Mutating a nanobody against an Algibacter lectus beta-helix protein

A histidine sits in the first strand of the target, a right-handed beta helix domain-containing protein from Algibacter lectus, with a lysine two residues along. All structures and outcomes here are computed predictions, and none comes from an assay.

Target: MGGVHIKGTKNLLVKDCLFDENGTAGQEGFAHNMYLRRVYGAEVRDSRFLNSTSANGINISYSEDIKIYNCEMSGNYFRGVRAANTDGYLVYDCIVQNNGNVGDFS

Starting nanobody: QVQLVESGGGLVQAGGSLRLSCVVSGSTFSSSQLGWYRQAPGKQRELVAAIFSNGAAVYVDSVKGRFTISKDNAKKTVYLQMNSLKPEDTADYFCNLMDPKDPDNEVWGQGTQVTVSS

Predicted structure:
């Protein structure tokens, strides 16, 4: 069970969604609840990202101006939110708990 | 080369139904994640629904109980059944395909317009 991967767009909105996955063996490192890549401007809000069994709640790479707020990222295998090569991302007013059942991948 | 072609949009009265289709060529469809997004002029591109390789689905709350995403692996087609349509559902609808193991696959369709009149 994989999450939603979104790439190569701008002015993205994700709101009022529930992502709750128990993962599928063999998708280690790629089964995030959400993955944003080359996204230029996004608002992720009022949503829950729960129980990724092989990756992060939200993974972000090569992106700009990502705002994540009023969200919950809980019980995910690695991090609640991970970002790399990304400028201007903010995470605020979120519940981030019980993530990282396996080693740190920051 | 992967291509996505949406169809099934149109003008419909409030309370009506439409079924959107997105035909995919050039990819391993069954292992991919598919999604439907919508964008009205001057608005953000909003996630509406997504279906995972195992058939599980996610919906934005405003469409739960009204919209159903589904797929047919043999036809390499993802569908969005839209029932009880409201004027606020008016938008261009885009499909998107992602293979989680191919990070360079950036495939968006060209969109199909849905207009819901009151």
């Amino acid at each position: 069970m994989g999450g939603v991967h979104i790439k190569g767009t701008k002015n993205l909105l994700v709101k009022d969604c529930l992502f709750d996955e128990n993962g599928t063996a063999g998708q280690e490192g790629f089964a995030h609840n959400m993955y944003l890549r080359r996204v230029y401007g996004a608002e992720v809000r009022d949503s829950r990202f729960l129980n990724s069994t092989s990756a992060n709640g939200i993974n972000i790479s090569y992106s700009e101006d990502i705002k994540i707020y009023n969200c919950e990222m809980s019980g995910n295998y690695f991090r609640g939110v991970r970002a790399a090569n990304t400028d201007g991302y903010l995470v605020y007013d979120c519940i981030v708990q019980n993530n990282g059942n396996v080693g740190d991948f920051s | 080369q992967v291509q996505l072609v949406e169809s099934g949009g149109g003008l419909v009265q409030a309370g009506g139904s439409l079924r959107l289709s997105c035909v995919v060529s050039g990819s391993t469809f069954s292992s991919s994640q598919l999604g439907w997004y919508r964008q009205a002029p001057g608005k953000q591109r909003e996630l509406v629904a997504a279906i995972f390789s195992n058939g599980a689905a996610v919906y934005v709350d405003s469409v739960k109980g009204r919209f159903t995403i589904s797929k047919d692996n043999a036809k390499k087609t993802v569908y969005l059944q839209m029932n009880s349509l409201k004027p606020e559902d008016t938008a261009d609808y885009f499909c998107n395909l992602m293979d989680p193991k191919d990070p360079d696959n950036e495939v968006w369709g060209q969109g199909t317009q849905v207009t819901v009149s009151s």

Numbering is sequential along each chain, not by an antibody scheme. That histidine, H5, lies between the binder's Q33 in CDR1 and M98 in CDR3. CDR3 also reaches the target's K7, R37 and R38, while F52 in CDR2 rests on its G3 and V4. The framework pairs backbone to backbone with the target's N11, L13 and D16. Each mutant is built on the current lead, initially this nanobody.

Mutant 1. Following Q to L at position 33, the target is predicted to be bound about as well as by the current lead. Glutamine hydrogen-bonds to the backbone of the target's H5, whereas leucine lies against G2 and H5. Nonpolar contact seems to compensate for the lost bond. The lead is unchanged.

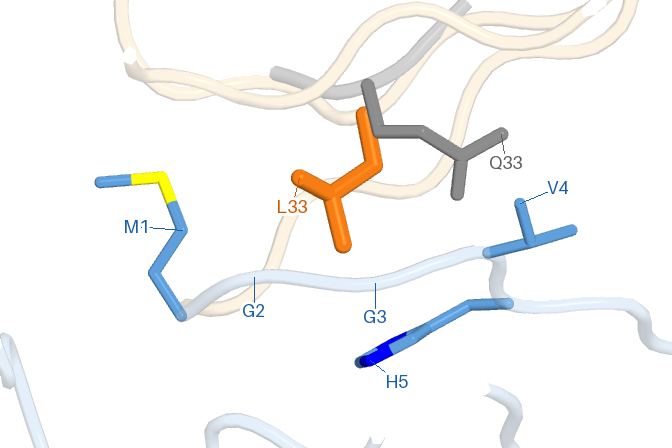
Q to L at position 33 beside the target's G2 and H5, with the old side chain gray, the new one orange and target residues blue. Here and below, any dashes link polar atoms that lie close in one sampled model; the text counts only contacts that most of the models share.

Mutant 2. Q to K at position 33, A to V at 56, P to I at 103 and D to V at 104, compared with the current lead, produce far looser predicted binding. No reliable complex emerges. Valine cannot keep D104's salt bridge to the target's R37, and lysine brings charge near H5, but neither can be singled out. The lead stays.

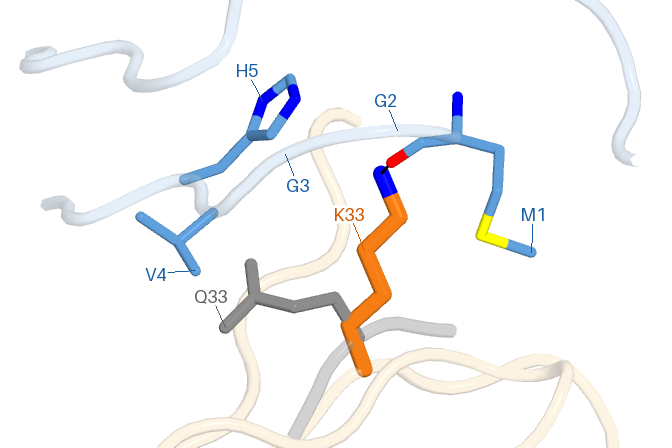
Q to K at position 33, with target residues M1 to H5.

Mutant 3. The predicted effect of Q to K at position 33, S to P at 53, N to H at 54 and Y to I at 59 is that binding gets much weaker. Again the placement is uncertain, and the lead stays. The CDR2 residues replaced had little or no target contact, so suspicion falls on the lysine shared with mutant 2, though it is never tested alone.

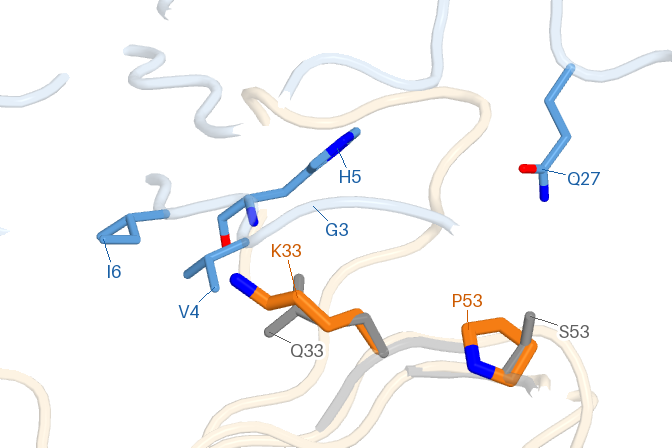
Q to K at position 33 and S to P at 53, laid onto the earlier pose near the target's H5 and Q27.

Mutant 4. Following M to K at position 98, the target is predicted to be bound far worse, and the lead stands. Methionine lies against the target's H5 and K7, while the lysine mutant finds no convincing position. A positive charge next to K7 is probably repelled.

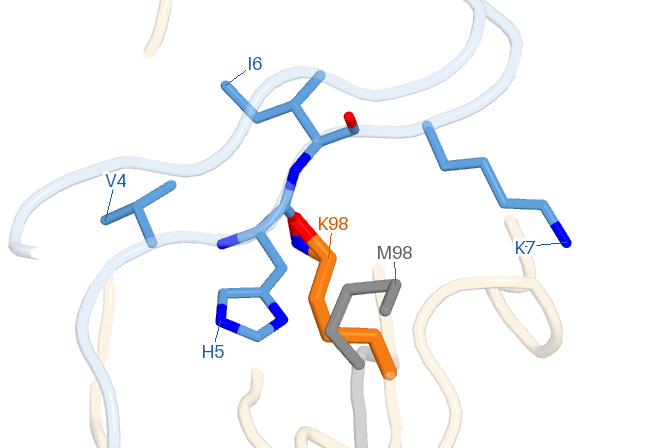
M to K at position 98, with the target's H5 and K7.

Mutant 5. P to D at position 103 produces tighter predicted binding than the current lead. Proline offers only backbone hydrogen bonds, to the target's K7 and R37. Aspartate forms a salt bridge with K7, rests against Y35 and R37, and bonds through its backbone to R37 and R38. A carboxylate apparently suits this basic patch, and the mutant becomes the lead.

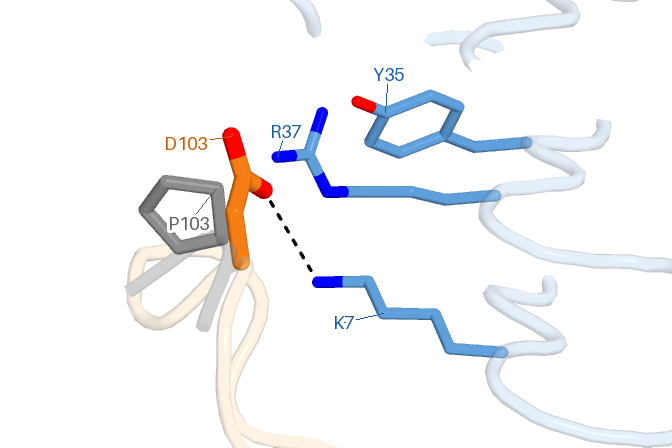
P to D at position 103, with the target's K7, Y35 and R37.

Mutant 6. The effect of D to G at position 103 and N to Y at 105 is weaker predicted binding. Glycine retains backbone bonds to the target's K7 and R37 but gives up the salt bridge and the Y35 contact. Position 105 is peripheral with either residue, so losing the carboxylate is the more plausible cause. The lead keeps D103.

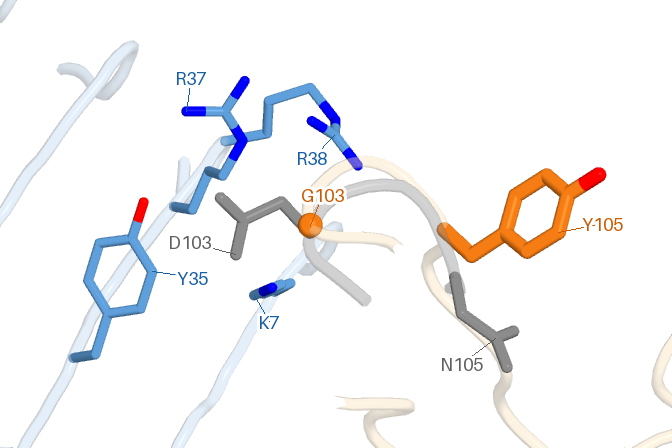
D to G at position 103 and N to Y at 105, with the target's K7, R37 and R38.

Mutant 7. Following F to I at position 52 and D to P at 102, the target is predicted to be bound far worse. The phenylalanine ring covers the target's G3 and V4, whereas isoleucine only grazes G3. Position 102 loses its backbone bond to K7, and neighboring D103 loses its salt bridge, perhaps because proline reshapes the loop. Either mutation could be responsible, and neither is kept.

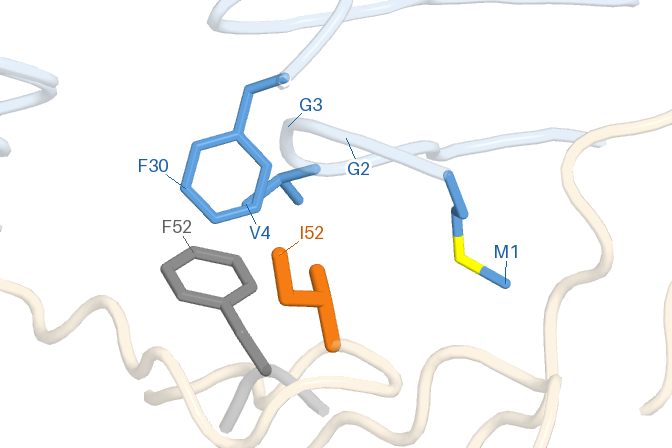
F to I at position 52, with the target's G3 and V4.

Mutant 8. F to S at position 52, P to G at 100, D to T at 104 and N to S at 105 produce looser predicted binding than the current lead. The nanobody docks differently. Serine only skims the target's G2 to V4, and threonine lacks D104's salt bridge to R37. With the whole pose shifted, the blame cannot be divided. The lead stays.

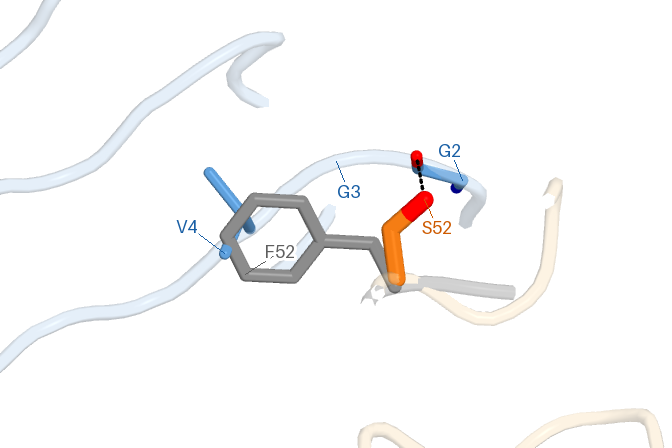
F to S at position 52, with the old binder laid onto the new pose beside the target's G2, G3 and V4.

Mutant 9. The expected effect of S to A at position 53 is that binding gets neither stronger nor weaker. Serine merely brushes the target's M1 and alanine makes no steady contact, so the hydroxyl seems dispensable here. The lead is unchanged.

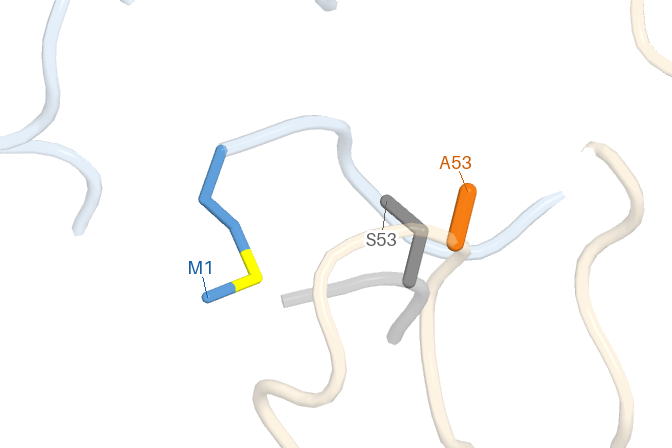
S to A at position 53, with the target's M1.

Mutant 10. Following Y to F at position 59 and M to W at 98, the target is predicted to be bound better. Either ring at 59 only grazes the target's D16 and C17. Tryptophan keeps methionine's contact with H5 but gives up I6 and K7, while the binder's W108 gains I6 and CDR3 rearranges its backbone bonds. These contacts do not clearly explain the gain. Both mutations enter the lead.

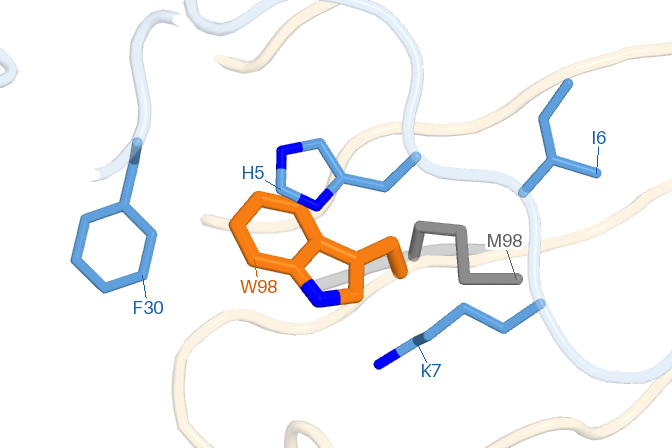
M to W at position 98, with the target's H5, I6 and K7.

Mutant 11. F to M at position 52, F to I at 59, D to Y at 104 and N to R at 105 produce roughly equivalent predicted binding. Methionine holds the target's G3 but lets go of M1 and V4, while 59 and 105 lose faint contacts. D104 has no salt bridge in this lead, and its replacement settles against R37, possibly offsetting those losses. The lead stays.

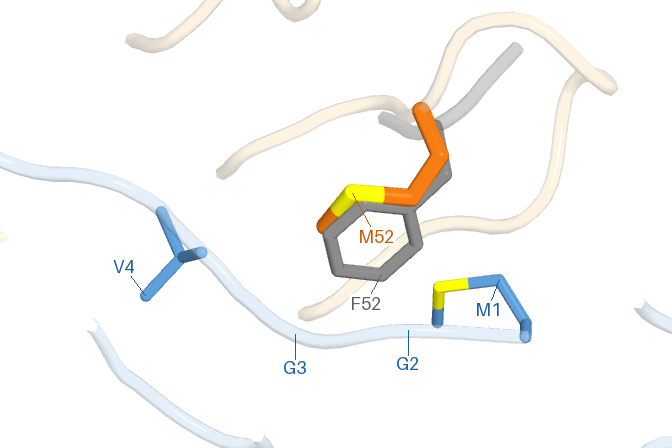
F to M at position 52, with target residues M1 to V4.

Mutant 12. The computed effect of F to Y at position 52 is no real change in binding. The ring still covers the target's G3 and V4, though no longer M1, and the hydroxyl finds no steady partner. The lead keeps phenylalanine.

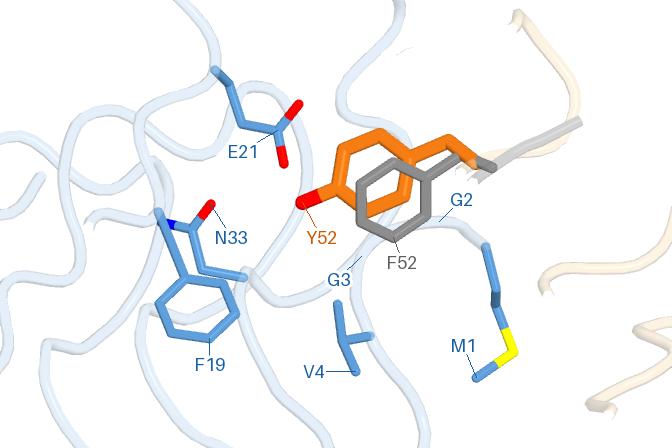
F to Y at position 52, with the target's G3, V4, F19 and N33.

Mutant 13. Following F to Y at position 52, S to Y at 53, F to Y at 59 and D to G at 102, the target is predicted to be bound worse. Y52 now rests on the target's G3 alone, 53 and 102 lose glancing contacts with Q27 and K7, and 59 remains marginal. Since Y52 by itself is neutral, the cost probably involves the other mutations. None is kept.

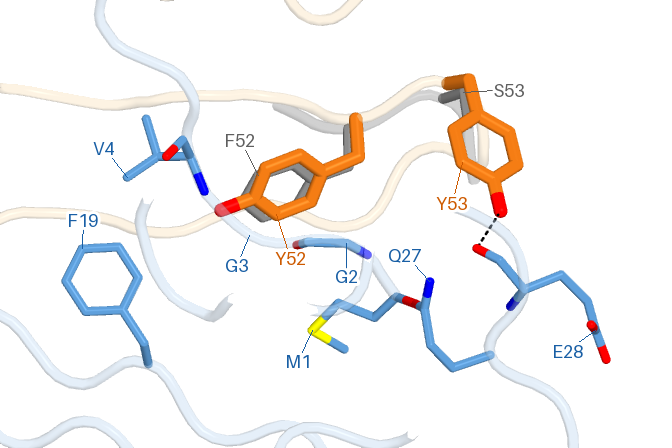
F to Y at position 52 and S to Y at 53, with the target's G3, V4 and Q27.

Mutant 14. W to I at position 98, D to Y at 99, K to Y at 101 and N to D at 105 produce looser predicted binding. Isoleucine still meets the target's H5, and Y101 even adds a hydrogen bond to E28, but the binder's W108 leaves I6. The contacts offer no clear explanation, and the lead stands.

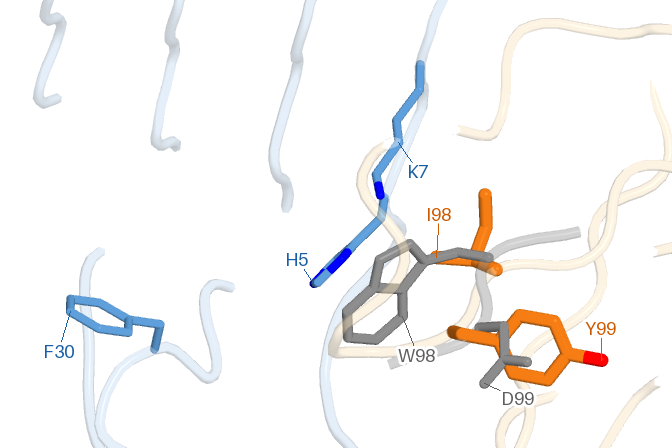
W to I at position 98 and D to Y at 99, with the target's H5 and K7.

Mutant 15. The expected effect of S to P at position 53 and D to K at 102 is that binding stays about the same. Only glancing contacts with the target's Q27 and K7 disappear. Lysine is presumably tolerated here, unlike at 98, because it stays clear of the target. The lead is unchanged.

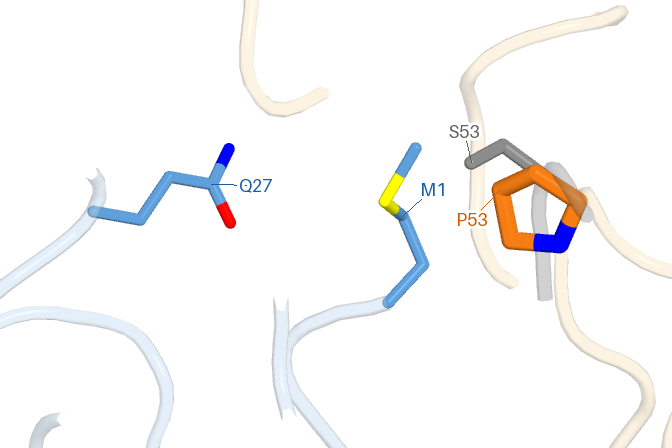
S to P at position 53, with the target's M1 and Q27.

Mutant 16. Following Q to Y at position 33, F to Y at 52, G to N at 55 and W to V at 98, the target is predicted to be bound better. Y33 trades glutamine's hydrogen bond for ring contact with the target's M1, G3 and H5. Y52 keeps G3 and V4, pairs with the G3 backbone, reaches F19, D20, E21 and T24, and hydrogen-bonds to the target's N33. V98 meets H5 and K7, while position 55 stays off the target. Because Y52 alone is neutral, its new seat probably depends on the accompanying mutations. All four enter the lead.

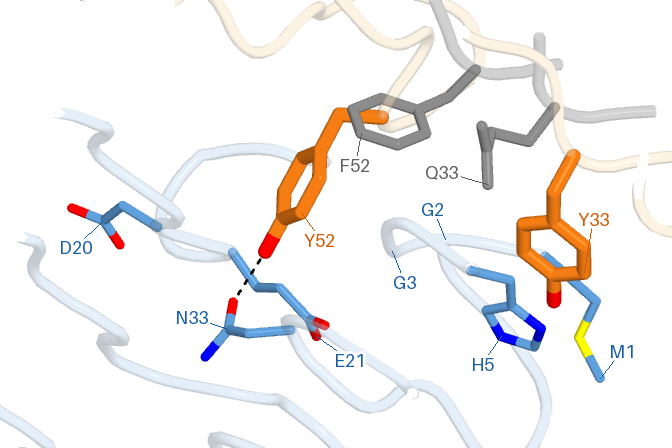
F to Y at position 52 and Q to Y at 33, with the target's G3, H5, E21 and N33.

This mutant is the best overall, with a confidently modelled interface and far better predicted binding than the start. It carries Y33, Y52, N55, F59, V98 and D103.

Final nanobody: QVQLVESGGGLVQAGGSLRLSCVVSGSTFSSSYLGWYRQAPGKQRELVAAIYSNNAAVFVDSVKGRFTISKDNAKKTVYLQMNSLKPEDTADYFCNLVDPKDDDNEVWGQGTQVTVSS

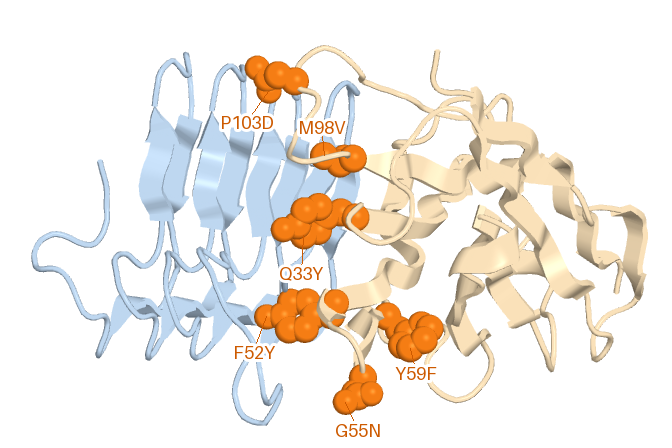
The final complex, with the target pale blue, the binder pale orange and side chains differing from the start as orange spheres.

The predictions favor uncharged side chains around the target's H5 and negative charge toward its basic patch. Aspartate at binder position 103 has the clearest support, bridging to K7 when introduced and to R37 in the final model, while the binder's E106 pairs with R38. Tyrosines at 33 and 52, together with valine at 98, cover the target's first strand and the nearby loops, and are best treated as a set. The framework, never mutated, supplies backbone pairing through R45, L47 and D61, with the binder's Y37 against the target's I6 and L12. Avoid lysine at 98 above all. Lysine at 33, isoleucine or serine at 52, proline at 102 and glycine at 103 are also suspect, though each appears only alongside other mutations.